Student: The target is the DUF7674 domain-containing protein from Candidatus Methanoperedens nitroreducens: MIYCEIVNILLGRFPHYLASSEIEHCDFDLPHVVYANFGRYFNRIVSEANNPISNPEIVEICKFLDEMAVSEDKNVVDLLGAGFFEAVISDKKPTVEKSLKTLNALLHEDAKRVLKQVAE

The starting antibody Fv, numbered sequentially along each chain, is: VH: DVKLVESGGGLVKPGGSLKLSCAASGFTFDYYAMSWVRQTPEKRLEWVAIIFGDGDTQYYSDSVKGRFTISRDNAKNTLYLQMSSLKSEDTAMYYCTRQNIGPKISKGMDYWGQGTSVTVSS VL: DIQMTQSPASLSASVGETVTITCRASGNIENFLAWYQQKQGKSPQLLVYNASKLADGVPSRFSGSGSGTQYSLKINSLQPEDFGSYYCQHQGKFFATFGGGTKLEIK

The predicted pose of the binder on its target:
């Protein structure tokens, strides 16, 4: 997983994000902008789910975040924290609490470590 | 190196069925949306179908909707096109392509296979 | 639905000449346009993306331009290897539409 392909990989893997209203806020094909809006998309689908940890798309997103966390490309790991997780925690308290609970239940330790650094 | 290799083409009578395969190598297959594109005897290019990396999201051109099914096996790095109710206008060279997708900027179909020939004739 | 009109359908030119192929969209496609080259007996290859960006390994004598509904591919100083067919394509999120193609032949 490398930084210069990271936007294409995301949109090829998650077509429901590509079809979402959040994607319409991407002015440019900049990884930080695309992944910040992906964080907002994540928050919305978690808030709408009755049981997020059993939602197939949410589970697959978390698997993808775990792959980002173990990337040898430091820019991918930085994007996970400063792009995606920063956007997740920058929402209303009830939404953030539900999303953090979901992420803590589904993520492996490497991705949780990145999340913890951003939340502190 | 990225490589796409189509197979399964042949001669089929109208109303018949055929299943095409595309073997992919040189990239992480489930990260990419994949498409089928066909080239008619008149040399026109026609997009046929796309399937996303989730394996569950597909779109079809109106000309094949209801007759063709795109699918993929991400464990085998293989893309498929099941063709049914074939018509003479389905006669074409069928190409497997890799999609490059972005919200504002896209490279389109950055890699193409060599194609497999399908002829629908009485 | 976006329709692509490509012209001319065929073109004869000599080595060393400069040629231009045009593509018109039925609506604004915001530079989501690609050009493909197909040499005789080969599969298409990506030449230009995002209207004006050259794919890796494409010679600088190729250039794409345009915006909105009008796009062009220019080939400066034609080489023997440039003869073949050229296709424009609108690349949407989920759908793609090709132009009718331009066959470029040696005069």
């Amino acid at each position: 997983m490398i930084y210069c392909e990271i936007v294409n990989i995301l949109l090829g893997r998650f077509p429901h994000y590509l079809a979402s209203s959040e994607i319409e806020h991407c002015d440019f094909d900049l990884p930080h902008v695309v992944y910040a809006n992906f964080g907002r998309y994540f928050n919305r689908i978690v808030s709408e789910a009755n049981n997020p940890i059993s939602n197939p798309e949410i589970v697959e997103i978390c698997k993808f975040l775990d792959e980002m966390a173990v990337s040898e490309d430091k820019n991918v790991v930085d994007l996970l924290g400063a792009g995606f997780f920063e956007a997740v925690i920058s929402d209303k308290k009830p939404t953030v609490e539900k999303s953090l609970k979901t992420l803590n239940a589904l993520l492996h330790e490497d991705a949780k470590r990145v999340l913890k650094q951003v939340a502190e | 190196d990225v490589k796409l290799v189509e197979s399964g083409g042949g001669l089929v009578k109208p109303g018949g069925s055929l299943k095409l395969s595309c073997a992919a190598s040189g990239f992480t297959f489930d990260y990419y949306a994949m498409s089928w594109v066909r080239q008619t005897p008149e040399k026109r290019l026609e997009w046929v179908a796309i399937i996303f990396g989730d394996g569950d999201t597909q779109y079809y051109s109106d000309s094949v909707k209801g007759r063709f099914t795109i699918s993929r096996d991400n464990a085998k790095n293989t893309l498929y096109l099941q063709m049914s109710s074939l018509k003479s206008e389905d006669t074409a060279m069928y190409y497997c392509t890799r999609q490059n997708i972005g919200p504002k900027i896209s490279k389109g179909m950055d890699y193409w296979g060599q194609g497999t020939s399908v002829t629908v004739s009485s | 639905d976006i329709q692509m009109t490509q012209s001319p359908a065929s073109l004869s030119a000599s080595v060393g000449e400069t040629v231009t192929i045009t593509c018109r969209a039925s609506g604004n496609i915001e530079n989501f346009l690609a050009w493909y080259q197909q040499k005789q007996g080969k599969s298409p290859q990506l030449l230009v993306y995002n209207a004006s960006k050259l794919a890796d390994g494409v010679p600088s004598r190729f250039s794409g331009s345009g915006s909105g509904t009008q796009y062009s591919l220019k080939i400066n100083s034609l080489q023997p290897e440039d003869f073949g067919s050229y296709y424009c394509q609108h690349q949407g999120k989920f759908f793609a539409t090709f132009g009718g193609g331009t066959k470029l032949e040696i005069k």

Every structure and binding outcome here is a computed prediction, not a measurement.

Is heavy Gln99Asn/Pro103Lys expected to increase affinity?

Tutor: No, a large decrease is expected. In CDR-H3, Gln99 only grazes target Asn8, while Pro103 rests against target Leu11, Ile23, Cys26 and Asp29. Lysine may suit that partly nonpolar patch poorly, but the mutant has no reliable pose to check.

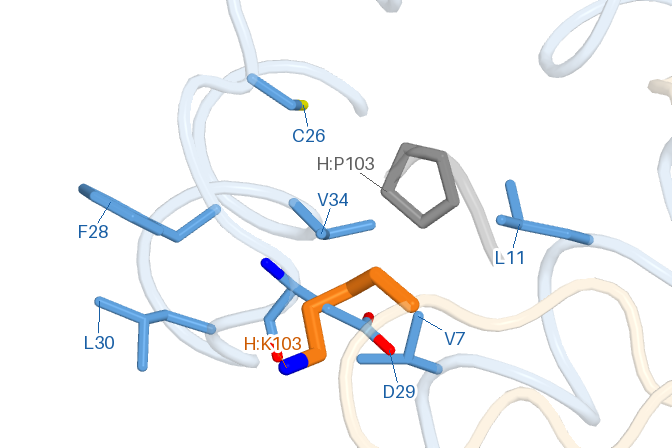
Heavy Pro103Lys overlaid on the earlier pose near target Leu11, Cys26 and Asp29, with the old side chain gray, the new orange and the target blue. Here and below, any dashes link polar atoms that lie close in one sampled model; the description keeps to bonds found in a majority of the models.

Student: Is heavy Asp54Asn/Ile101Arg favourable or unfavourable?

Tutor: Strongly unfavourable, by prediction. Asp54 in CDR-H2 touches target Pro15. Ile101 in CDR-H3 contacts target Leu18 and hydrogen-bonds through its backbone to target Asn8. A charge may be unwelcome beside that leucine, though no dependable pose emerges.

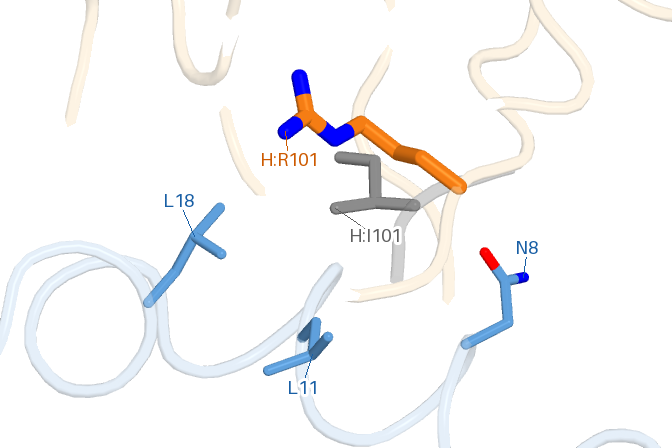
Heavy Ile101Arg with target Asn8, Leu11 and Leu18.

Student: How does heavy Asp30Arg/Tyr32Trp compare with the reference?

Tutor: It is predicted to bind more tightly and becomes the reference. In CDR-H1, Asp30 hardly reaches the target, whereas Arg30 forms a salt bridge with target Glu67. Trp32 gives up tyrosine's hydrogen bond to target Glu5 but lies against target Glu5, Asn8 and Ile9. Either substitution could be responsible.

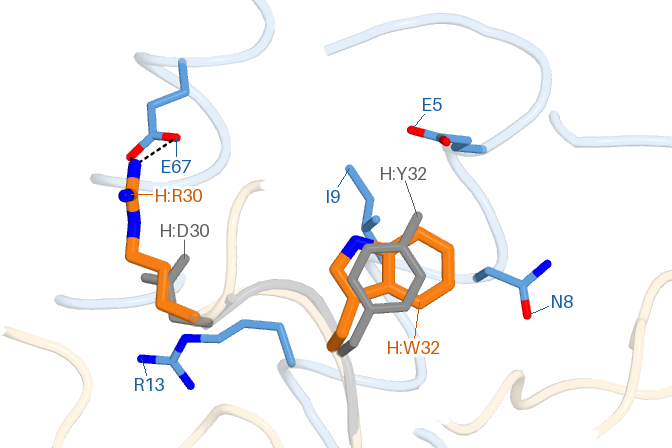
Heavy Asp30Arg/Tyr32Trp with target Glu5, Asn8, Ile9 and Glu67.

Student: Should heavy Tyr31Gln/Gly53Asp raise affinity?

Tutor: No, a steep drop is expected. Tyr31 in CDR-H1 covers target Met1, Ile9, Phe64 and Glu67, with hydrogen bonds to Glu67 and the Arg13 backbone. Glutamine keeps only the Ile9 contact. Asp53 retains glycine's backbone bond to target Gly12 and adds a salt bridge to target Arg13, apparently too little compensation.

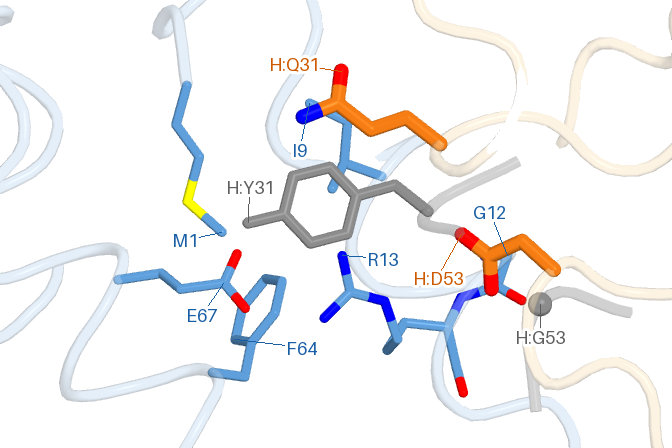
Heavy Tyr31Gln/Gly53Asp with target Ile9, Gly12, Arg13, Phe64 and Glu67.

Student: Does heavy Trp32Ser/Asn100Arg favour binding?

Tutor: It is predicted to be favourable, and both substitutions carry forward. Serine abandons tryptophan's contacts, while Arg100 in CDR-H3 keeps asparagine's contact with target Asn8 and pairs with target Glu5. Heavy Pro103 also regains packing lost in the previous reference. An aromatic at heavy 32 seems dispensable.

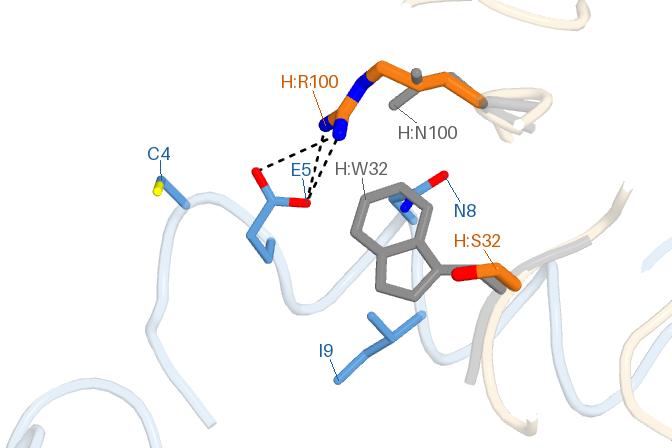
Heavy Trp32Ser/Asn100Arg with target Glu5, Asn8 and Ile9.

Student: Describe how heavy Gln99Pro/Arg100Asn binds relative to the reference.

Tutor: More tightly, in the model, so it is the new reference. Position 99 still only brushes target Asn8. Asn100 loses the salt bridge to target Glu5, but heavy Arg98 takes it over, and heavy Lys107 reaches target Phe28. Proline may help shape the loop, though its effect is not isolated.

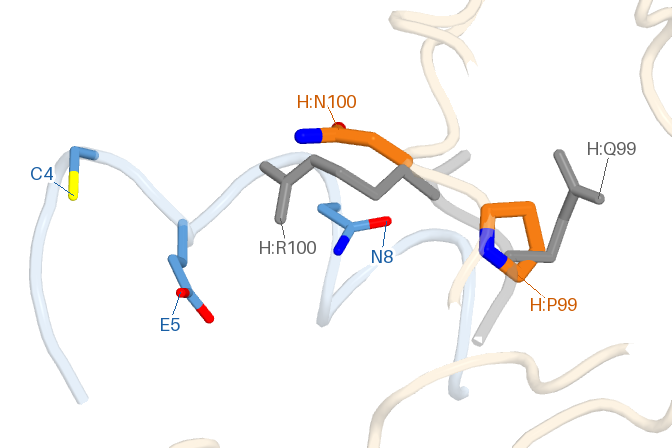
Heavy Gln99Pro/Arg100Asn with target Cys4, Glu5 and Asn8.

Student: Is an affinity gain expected from heavy Phe52Tyr/Pro103Gly?

Tutor: No, a decrease is expected. Tyr52 in CDR-H2 keeps phenylalanine's contacts with target Gly12, Pro15 and Leu18. Pro103 now nestles among target Leu11, Ile23, Cys26, Phe28 and Val34, whereas glycine only skims the surface, and heavy Ile105 and Lys107 leave Phe28. The lost nonpolar packing probably matters.

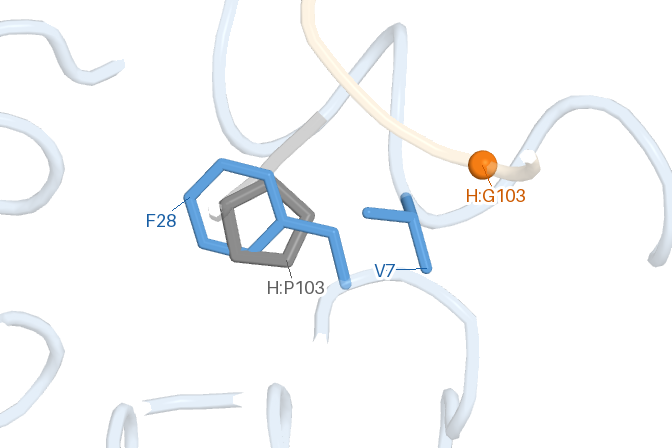
Heavy Pro103Gly with target Val7 and Phe28, the old binder overlaid on the new pose.

Student: Is heavy Thr57Ile/Pro103Thr favourable or unfavourable?

Tutor: The prediction is very unfavourable. Position 57 in CDR-H2 touches target Pro15 either way. Thr103 adds hydrogen bonds to target Cys26 and Asp29 but loses target Phe28 and Val34, and heavy Ile105 and Lys107 again leave Phe28. Polar bonds seem a poor replacement for proline's fit.

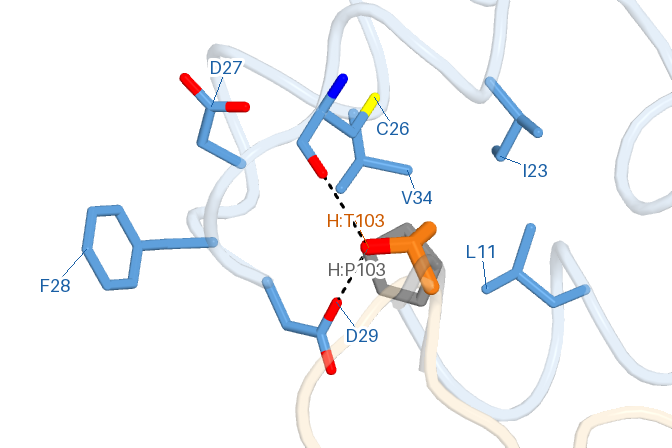
Heavy Pro103Thr with target Cys26, Phe28, Asp29 and Val34.

Student: How does heavy Tyr31Arg/Ile101Val compare with the reference?

Tutor: It is predicted to bind far more weakly, with no trustworthy pose. Arginine replaces the ring lying against target Ile9 and Phe64, and valine shortens the side chain touching target Leu11 and Leu18. Either could cost packing.

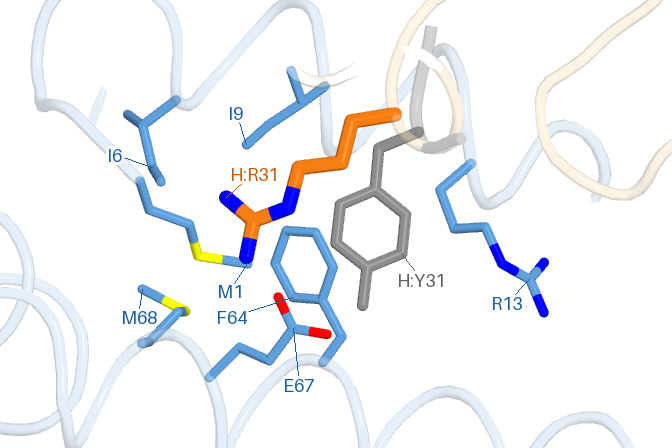
Heavy Tyr31Arg overlaid on the earlier pose near target Ile9, Arg13, Phe64 and Glu67.

Student: Would heavy Tyr31Asn/Ile101Pro increase affinity?

Tutor: No, a large loss is expected. Asn31 touches target Ile9 and hydrogen-bonds to target Arg13, but loses target Met1, Phe64 and Glu67. Pro101, lacking a backbone NH, loses the bond to target Asn8 and scarcely reaches target Leu11 and Leu18. Both sites appear weakened.

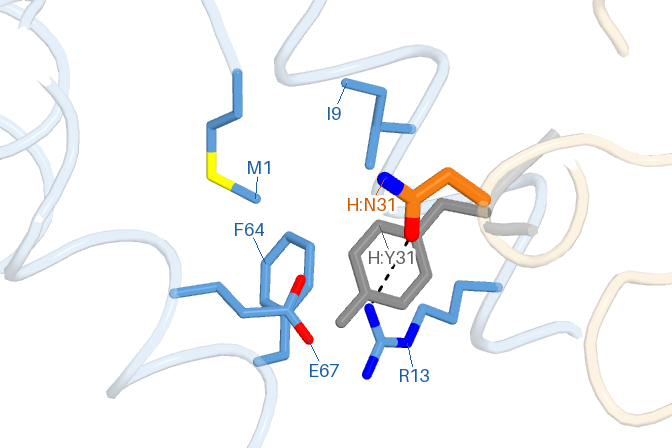
Heavy Tyr31Asn with target Met1, Ile9, Arg13, Phe64 and Glu67.

Student: Does heavy Asp54Trp/Lys107His help or hinder binding?

Tutor: It is predicted to hinder it severely. Position 54 moves from target Pro15 to target Pro56, Glu57 and Glu60, and His107 lets go of target Phe28. The pose shifts, and heavy Tyr31 loses target Arg13 and Phe64. The bulky tryptophan may pull the binder out of place.

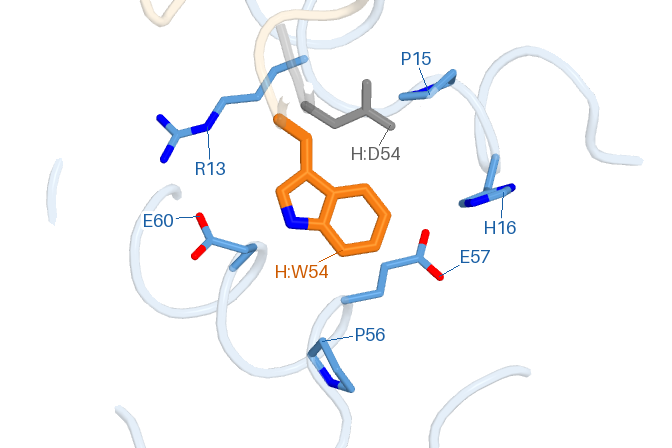
Heavy Asp54Trp with target Pro15, Pro56, Glu57 and Glu60.

Student: Describe how heavy Tyr31Trp/Asp54Trp binds relative to the reference.

Tutor: Much more weakly, by prediction. Trp31 preserves tyrosine's contacts, while Trp54 again trades target Pro15 for the patch around target Glu57. Suspicion falls on Trp54, but the contacts do not explain so large a drop.

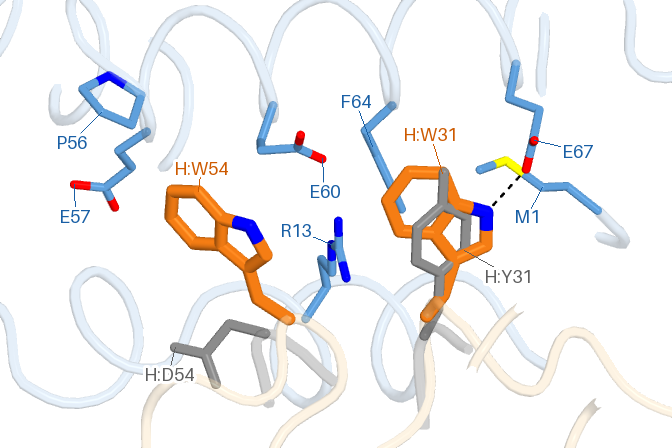
Heavy Tyr31Trp/Asp54Trp with target Arg13, Glu57, Phe64 and Glu67.

Student: Is heavy Ala33Leu/light Lys93Arg expected to raise affinity?

Tutor: No, a sharp decrease is expected. Heavy 33 in CDR-H1 remains marginal to target Gly12. In CDR-L3, Arg93 keeps lysine's packing and hydrogen bond at target Leu18 but loses the salt bridge to target Glu24. Heavy Ile101 and Pro103 also lose leucine contacts, so either substitution may disturb the fit.

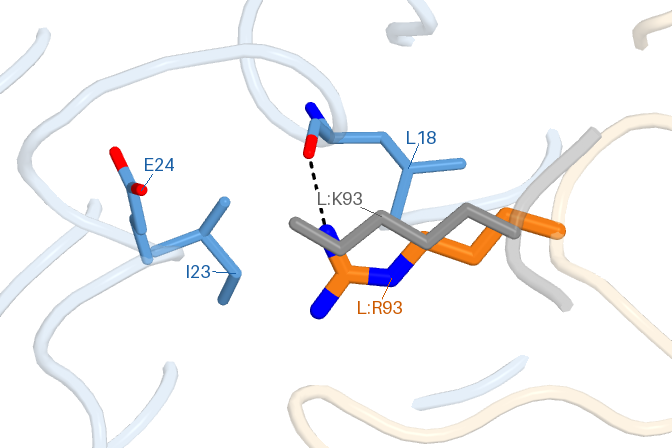
Light Lys93Arg with target Leu18, Ile23 and Glu24.

Student: Is heavy Gly53Arg/Asp54Trp favourable or unfavourable?

Tutor: Highly unfavourable in the prediction, and no convincing pose forms. Gly53 bonds backbone to backbone with target Gly12, and Asp54 touches target Pro15. Two large side chains may crowd this close approach.

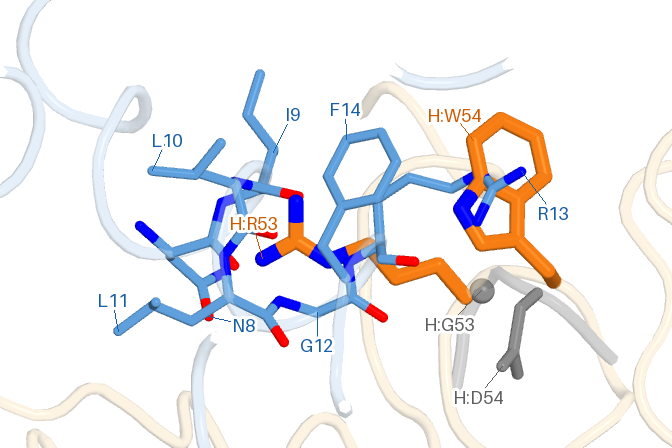
Heavy Gly53Arg/Asp54Trp overlaid on the earlier pose near target Leu11, Gly12 and Arg13.

Student: Which design comes out best?

Tutor: The one with heavy Asp30Arg/Tyr32Ser/Gln99Pro, predicted to bind far better than the start, with a confidently modelled interface: VH: DVKLVESGGGLVKPGGSLKLSCAASGFTFRYSAMSWVRQTPEKRLEWVAIIFGDGDTQYYSDSVKGRFTISRDNAKNTLYLQMSSLKSEDTAMYYCTRPNIGPKISKGMDYWGQGTSVTVSS VL: DIQMTQSPASLSASVGETVTITCRASGNIENFLAWYQQKQGKSPQLLVYNASKLADGVPSRFSGSGSGTQYSLKINSLQPEDFGSYYCQHQGKFFATFGGGTKLEIK

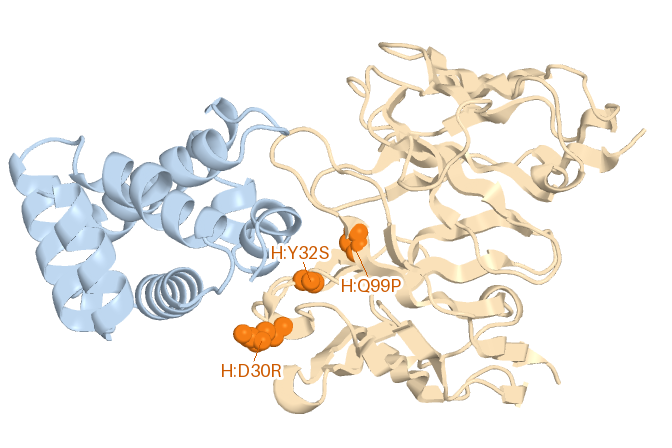
The final complex, with the target pale blue, the binder pale orange and side chains that differ from the start as orange spheres.

Student: What does this target want from a binder?

Tutor: The predictions favour nonpolar packing flanked by salt bridges. Heavy 31 suits tyrosine against target Ile9 and Phe64, heavy 52 an aromatic against target Pro15 and Leu18, and heavy 101 isoleucine against target Leu11 and Leu18. Heavy 103 suits proline among target Leu11, Ile23, Phe28 and Val34. Heavy Arg30, heavy Arg98 and light Lys93 meet target Glu67, Glu5 and Glu24, respectively, while heavy 32 can be small and heavy 99 proline.

The predictions argue against nonaromatic polar residues at heavy 31, replacing heavy Gly53, Ile101 or Pro103, and tryptophan at heavy 54. Since the substitutions all come in pairs, these individual preferences remain inferences.